A nanobody against a DUF2007 domain-containing protein

The target is a DUF2007 domain-containing protein from Alphaproteobacteria: MKEVLRTNDPVKLSYAQSLLRDADIEPIVLDQGMSSMYGGGLPMIRARIMVIDEDAWRAGELLAELREDEA

The starting nanobody is: QVQLVESGGGLVQAGGSLRLSCAASESISSLNILGWFRQAPGPEREFVATISVRSGRLYYRNSVKGRFTISRDNAKNTVYLQMNNMKPEDTAVYYCAALRRSSSNSGTSKFYWGQGTQVTVSS

Modelled complex:
């Protein structure tokens, strides 16, 4: 599995899942409970969207502009 | 900060059409995502239509596909939502939204929002 988005913004998380499902890519969300427990505001604890390896390239293209600039 | 100002909302009969406009305070070609979300009373804000600025791809919520069209005019820094064949379930406050690469003190990108414009579809 590969990570295609990491965010503590619940709007970005919901939007990304909708985009992936519309493209027939199943999103798997990890650490959402941890992010929600801290109110989604802690920068070091963010929900992650994972997809199977076969979908990673297409998912990356769909979500490219949602990704935070890592430098 | 991205400032967004919506206009064009109002009252329309079912089956009618309405066009929303959103003027942005900075060049829309420099943004990551541009589009429209809506919020009916009680429910959370839901995506309606968005533009991936770099690729030019358009995305629509399934319930509006074929009825709504998003577009933009880079020279006017404006994004539009043409809403046709409107239904009572389209009634909501419509928000213009933009995602900008973060240069903020948090280092994270997030959506910026306009003040919203009410759209009401009577049956």
């Amino acid at each position: 599995m590969k990570e295609v988005l990491r965010t503590n913004d619940p709007v970005k998380l919901s939007y990304a899942q909708s985009l992936l499902r519309d493209a027939d890519i199943e999103p798997i969300v990890l650490d959402q409970g941890m992010s929600s427990m801290y109110g989604g505001g802690l920068p070091m604890i963010r929900a992650r969207i994972m997809v199977i390896d076969e979908d990673a390239w297409r998912a990356g293209e769909l979500l490219a502009e949602l990704r935070e600039d890592e430098a | 900060q991205v400032q967004l100002v919506e206009s064009g909302g109002g009252l329309v009969q079912a089956g009618g059409s309405l066009r929303l406009s959103c003027a942005a305070s900075e060049s829309i070609s420099s943004l990551n995502i541009l589009g429209w979300f809506r919020q009916a009373p009680g429910p959370e804000r839901e995506f309606v239509a968005t533009i991936s600025v770099r690729s030019g791809r358009l995305y629509y919520r399934n319930s509006v596909k074929g009825r709504f069209t998003i577009s933009r005019d880079n020279a006017k820094n404006t994004v539009y939502l043409q809403m046709n064949n409107m239904k009572p379930e389209d009634t909501a406050v419509y928000y213009c939204a933009a995602l900008r690469r973060s240069s903020s003190n948090s280092g994270t990108s997030k959506f910026y929002w306009g003040q919203g414009t009410q759209v009401t579809v009577s049956s």

The site is mostly helical, with residues numbered sequentially along each chain. The target presents a hydrophobic patch of Val11, Tyr15, Leu19, Leu62 and Leu66, along with Lys12 and the acidic Asp22, Glu61, Glu65, Glu68 and Asp69. All structures and binding outcomes here come from computer prediction, not measurement. We compare each mutant with the parent sequence, meaning the best design so far.

We begin with Ser52→Asn/Phe111→Leu. In the binder's CDR2, Ser52 hydrogen-bonds to the target's Glu65, while Phe111 in CDR3 lies against target Val11, Lys12 and Leu66. The modelled interaction gets weaker. The mutant cannot be placed reliably, so we can only guess that leucine covers too little surface or asparagine fits poorly.

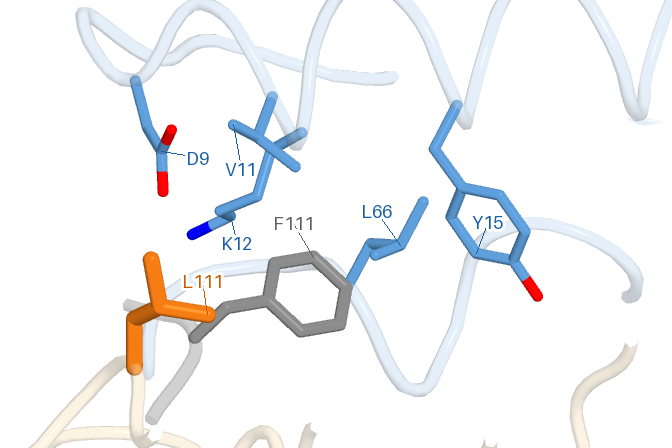
Phe111→Leu overlaid on the parent's pose near target Val11, Lys12 and Leu66, with the old side chain gray, the new one orange and target residues blue. Dashes in these pictures mark polar contacts in a single prediction; the text follows the consensus of the predictions, so the two can differ.

Next comes Tyr59→Phe/Phe111→Thr. Tyr59, in CDR2, rests on the target's Leu19 and Leu62, and Phe111 has the contacts we just saw. Computed binding goes down. Again the binding mode is uncertain, and losing the ring at 111 is a plausible common cause.

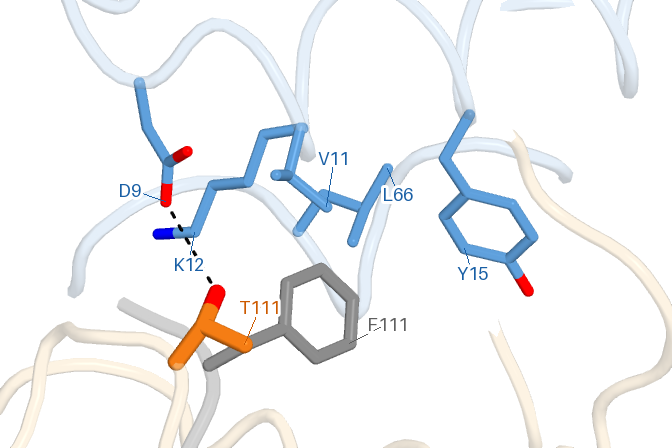
Phe111→Thr beside target Val11, Lys12 and Leu66.

Thr108→Ile/Ser109→Gln alters CDR3, where Thr108 touches target Glu68 and Ser109 hydrogen-bonds to target Lys12 through both backbone and side chain. Predicted affinity hardly moves, and we keep the parent. Glutamine retains one bond to Lys12 and reaches the backbone of Glu65, while isoleucine only grazes Asp69. Gains and losses seem to cancel.

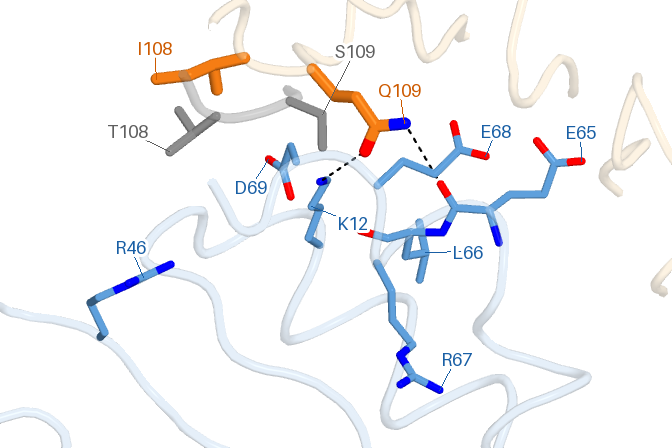
Thr108→Ile/Ser109→Gln near target Lys12, Glu65, Glu68 and Asp69.

Now take Leu99→Gln/Arg101→Gln, also in CDR3. Leu99 contacts the target's Glu65 and Leu66, and Arg101 forms a salt bridge with its Asp69. This mutant is predicted to bind more weakly. No dependable pose emerges, but giving up a hydrophobic contact and a complementary charge together could explain the drop.

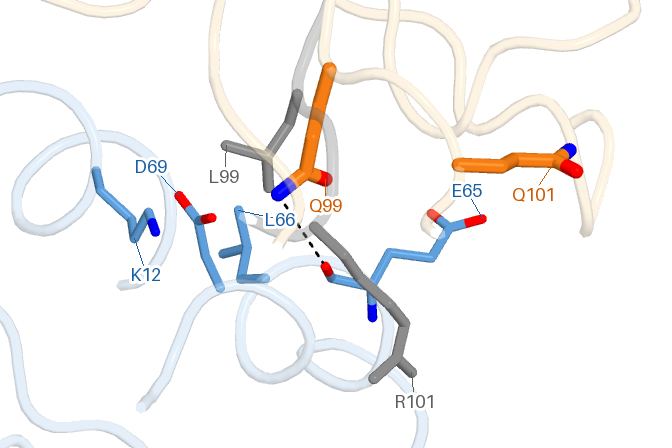
Leu99→Gln/Arg101→Gln near target Glu65, Leu66 and Asp69.

Leu99→Phe/Thr108→Ser revisits the leucine beside target Glu65 and Leu66 and the threonine beside Glu68. It scores level with the parent, which stays. The nanobody settles a little differently, with phenylalanine against Lys12 and Leu66 and serine just brushing Glu68. Position 99 apparently tolerates a larger hydrophobic group.

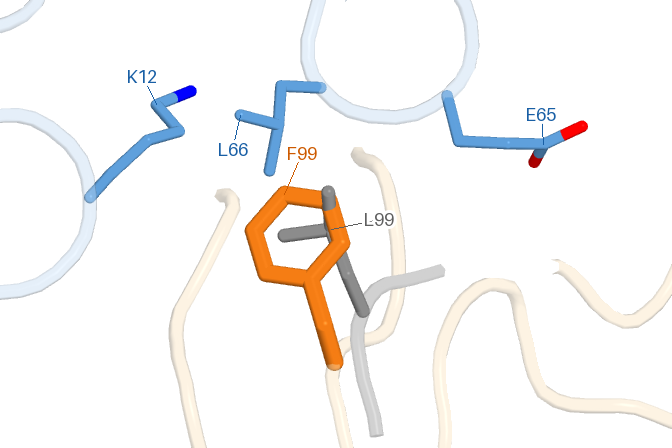
Leu99→Phe beside target Lys12, Glu65 and Leu66.

In Val53→Asn/Arg54→Tyr, both original CDR2 residues only skim the target's Glu65. Computed binding is essentially unchanged, so neither swap is kept. Tyr54 leans on Glu65 and makes a backbone hydrogen bond with it, but binder Lys65 loses its salt bridge to target Asp22, perhaps offsetting the gain.

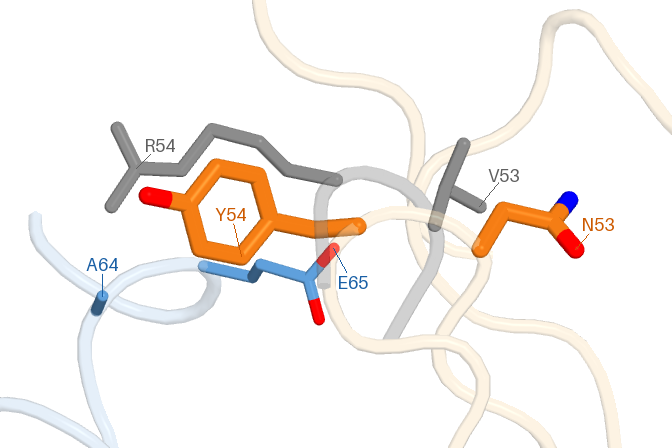
Val53→Asn/Arg54→Tyr near target Ala64 and Glu65.

Consider Ser55→Arg/Ser109→Thr. Ser55, in CDR2, has no consistent partner, whereas Ser109 has its two bonds to target Lys12. The modelled interaction gets stronger, and this mutant becomes the parent. Arg55 forms a salt bridge with target Glu61 and touches Ala64, binder Arg54 now pairs with Glu65, and Thr109 preserves both Lys12 bonds. Added positive charge probably suits this acidic helix, though the swaps were not tested separately.

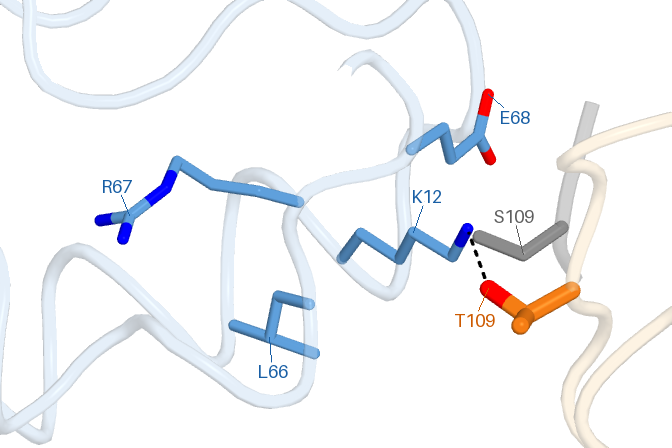
Ser109→Thr near target Lys12 and Glu68.

Gly107→Pro/Phe111→Asn changes a CDR3 glycine that lightly touches target Glu68 and Ala71, plus the ring over Val11, Lys12 and Leu66. The pair is expected to reduce affinity. Proline finds no lasting contact, and asparagine trades the ring's packing for a hydrogen bond to target Asp9. One polar bond is probably poor compensation, although proline may also constrain the loop.

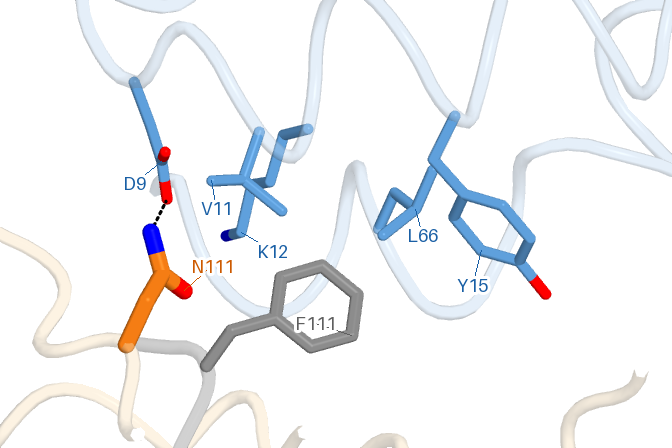
Phe111→Asn near target Asp9, Val11, Lys12 and Leu66.

With Thr50→Arg/Arg55→Ile, we replace a CDR2 threonine that both touches and hydrogen-bonds to target Tyr15, and the arginine paired with Glu61. Computed binding goes down sharply. The complex is too uncertain to read, but arginine may crowd Tyr15, and isoleucine cannot make a salt bridge.

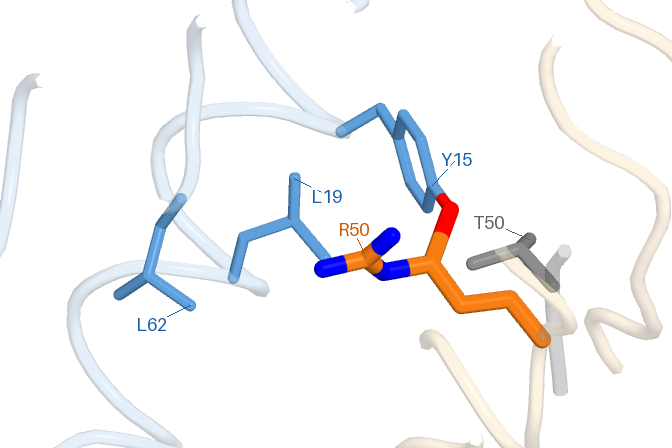
Thr50→Arg near target Tyr15, Leu19 and Leu62.

Thr50→Tyr/Phe111→Trp puts larger aromatics in place of the threonine at target Tyr15 and the phenylalanine at Val11, Lys12 and Leu66. The mutant scores far below the parent. With no trustworthy pose, our inference is that one or both sites lack room for the extra bulk.

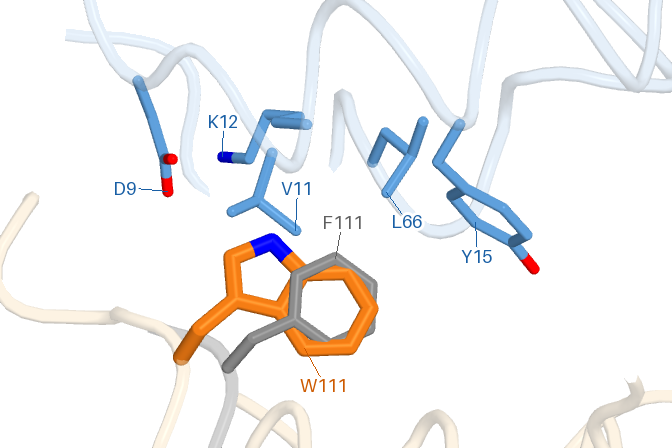
Phe111→Trp near target Val11, Lys12, Tyr15 and Leu66.

Ser52→Thr adds a methyl group to the serine that hydrogen-bonds to target Glu65. It is predicted to bind much more tightly, and we carry it forward. Threonine nestles against Glu65 in place of that bond. Binder Arg55 takes over the Glu65 salt bridge from Arg54 and bonds to the backbone of target Glu61, while binder Asn32 gains a hydrogen bond to Glu68. This swap acts alone, and its compact, branched shape may seat the loops better.

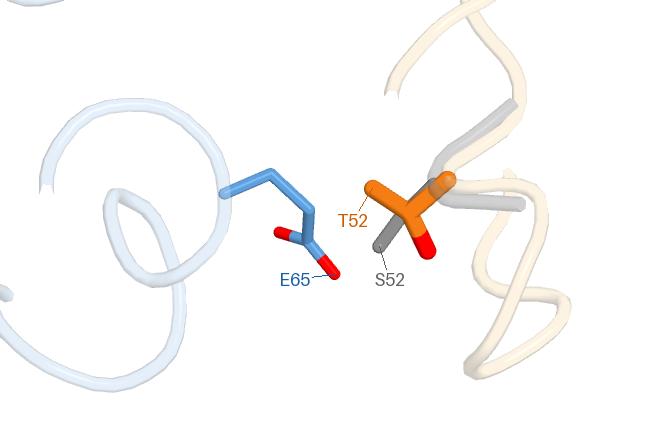
Ser52→Thr beside target Glu65.

We turn to Asn32→Leu/Thr108→Ile. Asn32, in CDR1, has that bond to target Glu68, and Thr108 now makes only glancing contact with Asp69. Computed binding goes up, giving us a new parent. Leucine lies along Glu65 and Glu68, and binder Arg101 forms a salt bridge with Glu68. Ile108 remains peripheral, so leucine is the likelier contributor. Even glutamates offer carbon stems for a hydrophobic neighbour to cover.

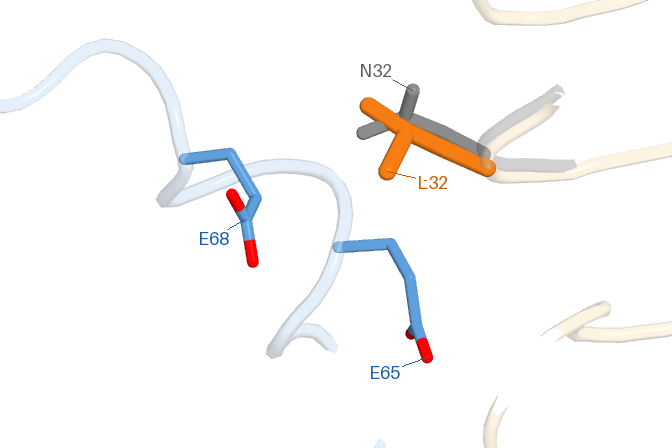
Asn32→Leu beside target Glu65 and Glu68.

Leu99→Glu/Arg101→Trp replaces the leucine touching target Glu65 and the arginine paired with Glu68. The modelled interaction gets far weaker. Glu99 gains a salt bridge to target Lys12 but sits close to the like charge of Glu68, which tryptophan scarcely reaches. Making the loop more negative probably works against it on this acidic surface.

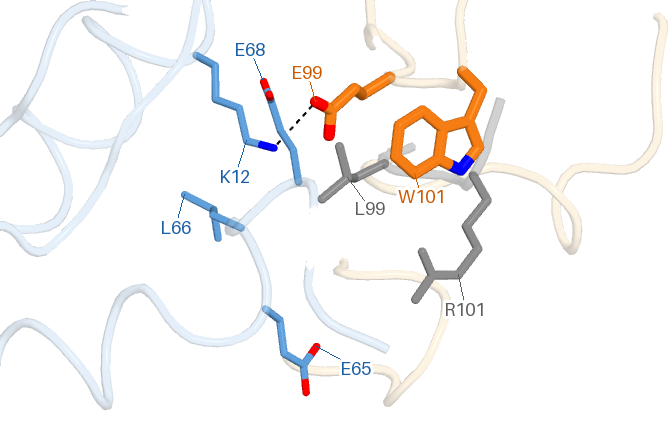
Leu99→Glu/Arg101→Trp near target Lys12, Glu65 and Glu68.

Leu32→Ser changes only the residue spanning target Glu65 and Glu68. It is expected to reduce affinity substantially. Serine still touches Glu65 but no longer Glu68, and binder Thr109 loses its backbone bond to target Asp69. This isolates position 32 and suggests that leucine's reach and nonpolar surface matter.

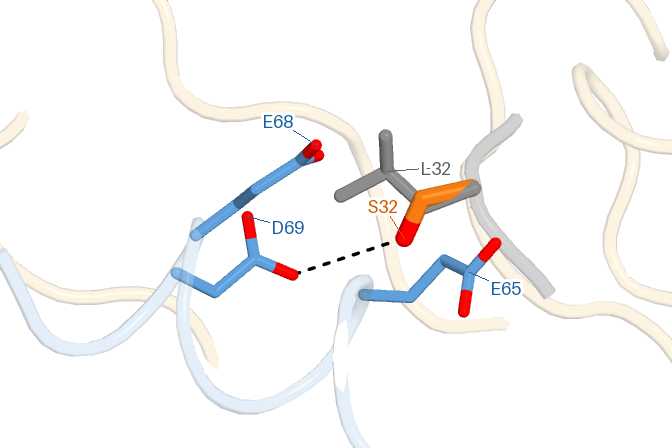
Leu32→Ser near target Glu65, Glu68 and Asp69.

In Tyr59→Met/Thr109→Tyr, the original tyrosine covers target Leu19 and Leu62, and the threonine bonds to Lys12 and Asp69 through backbone and side chain. This mutant scores below the parent. Methionine keeps both leucine contacts. Tyr109 keeps the backbone bonds and touches Glu68 and Asp69, but the side-chain bonds vanish, as does binder Arg101's salt bridge. Those polar losses may explain the result.

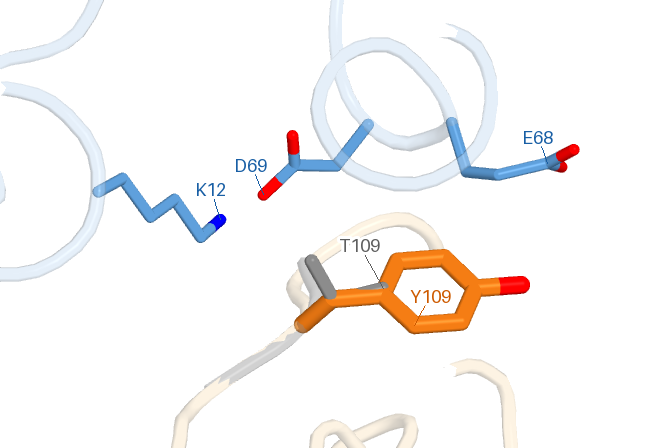
Thr109→Tyr near target Lys12, Glu68 and Asp69.

Thr50→Ile/Tyr59→Trp alters the threonine bonded to target Tyr15 and the tyrosine on Leu19 and Leu62. Predicted binding is much weaker. The model settles on no clear arrangement, though isoleucine cannot supply the hydroxyl bond and tryptophan may be too bulky.

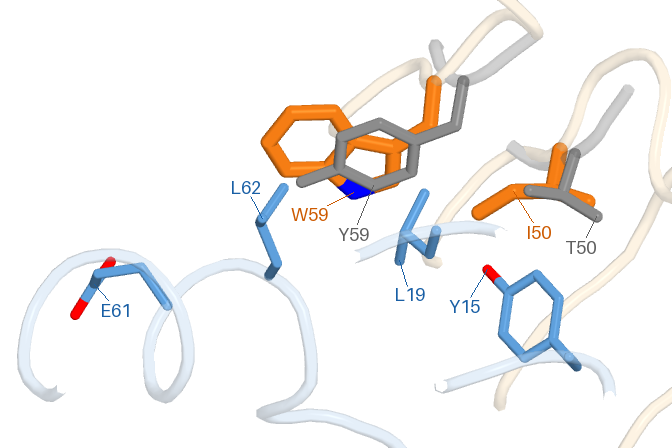
Thr50→Ile/Tyr59→Trp near target Tyr15, Leu19 and Leu62.

The best design therefore carries Asn32→Leu/Ser52→Thr/Ser55→Arg/Thr108→Ile/Ser109→Thr. It has a confidently modelled interface and is predicted to bind far more tightly than the start.

Its sequence is: QVQLVESGGGLVQAGGSLRLSCAASESISSLLILGWFRQAPGPEREFVATITVRRGRLYYRNSVKGRFTISRDNAKNTVYLQMNNMKPEDTAVYYCAALRRSSSNSGITKFYWGQGTQVTVSS

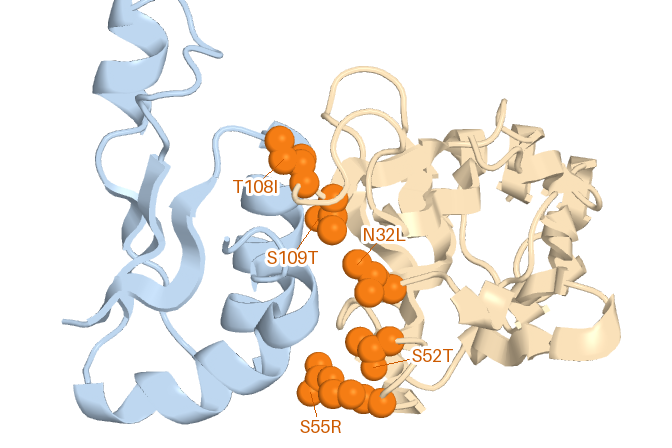
The final complex, with the target pale blue, the binder pale orange and the changed side chains as orange spheres.

What does this target want? Along its acidic stretch, the predictions favor binder Leu32 and Thr52 fitted against Glu65, with leucine reaching Glu68 too, and arginines at 55 and 101 supplying countercharge. These two single swaps, at 52 and 32, give our clearest evidence. A hydrophobic residue suits position 99, a small hydroxyl at 109 links target Lys12 and Asp69, and position 108 looks permissive.

Over the hydrophobic patch, the predictions favor keeping binder Thr50, Tyr59 and Phe111, supported by framework Phe37, Phe47 and Trp113. Every mutant altering 50, 59 or 111 fares worse, although each carries two swaps, so individual blame is uncertain. They argue against extra bulk at 50, replacing the ring at 111, shrinking Leu32, or making CDR3 more negative.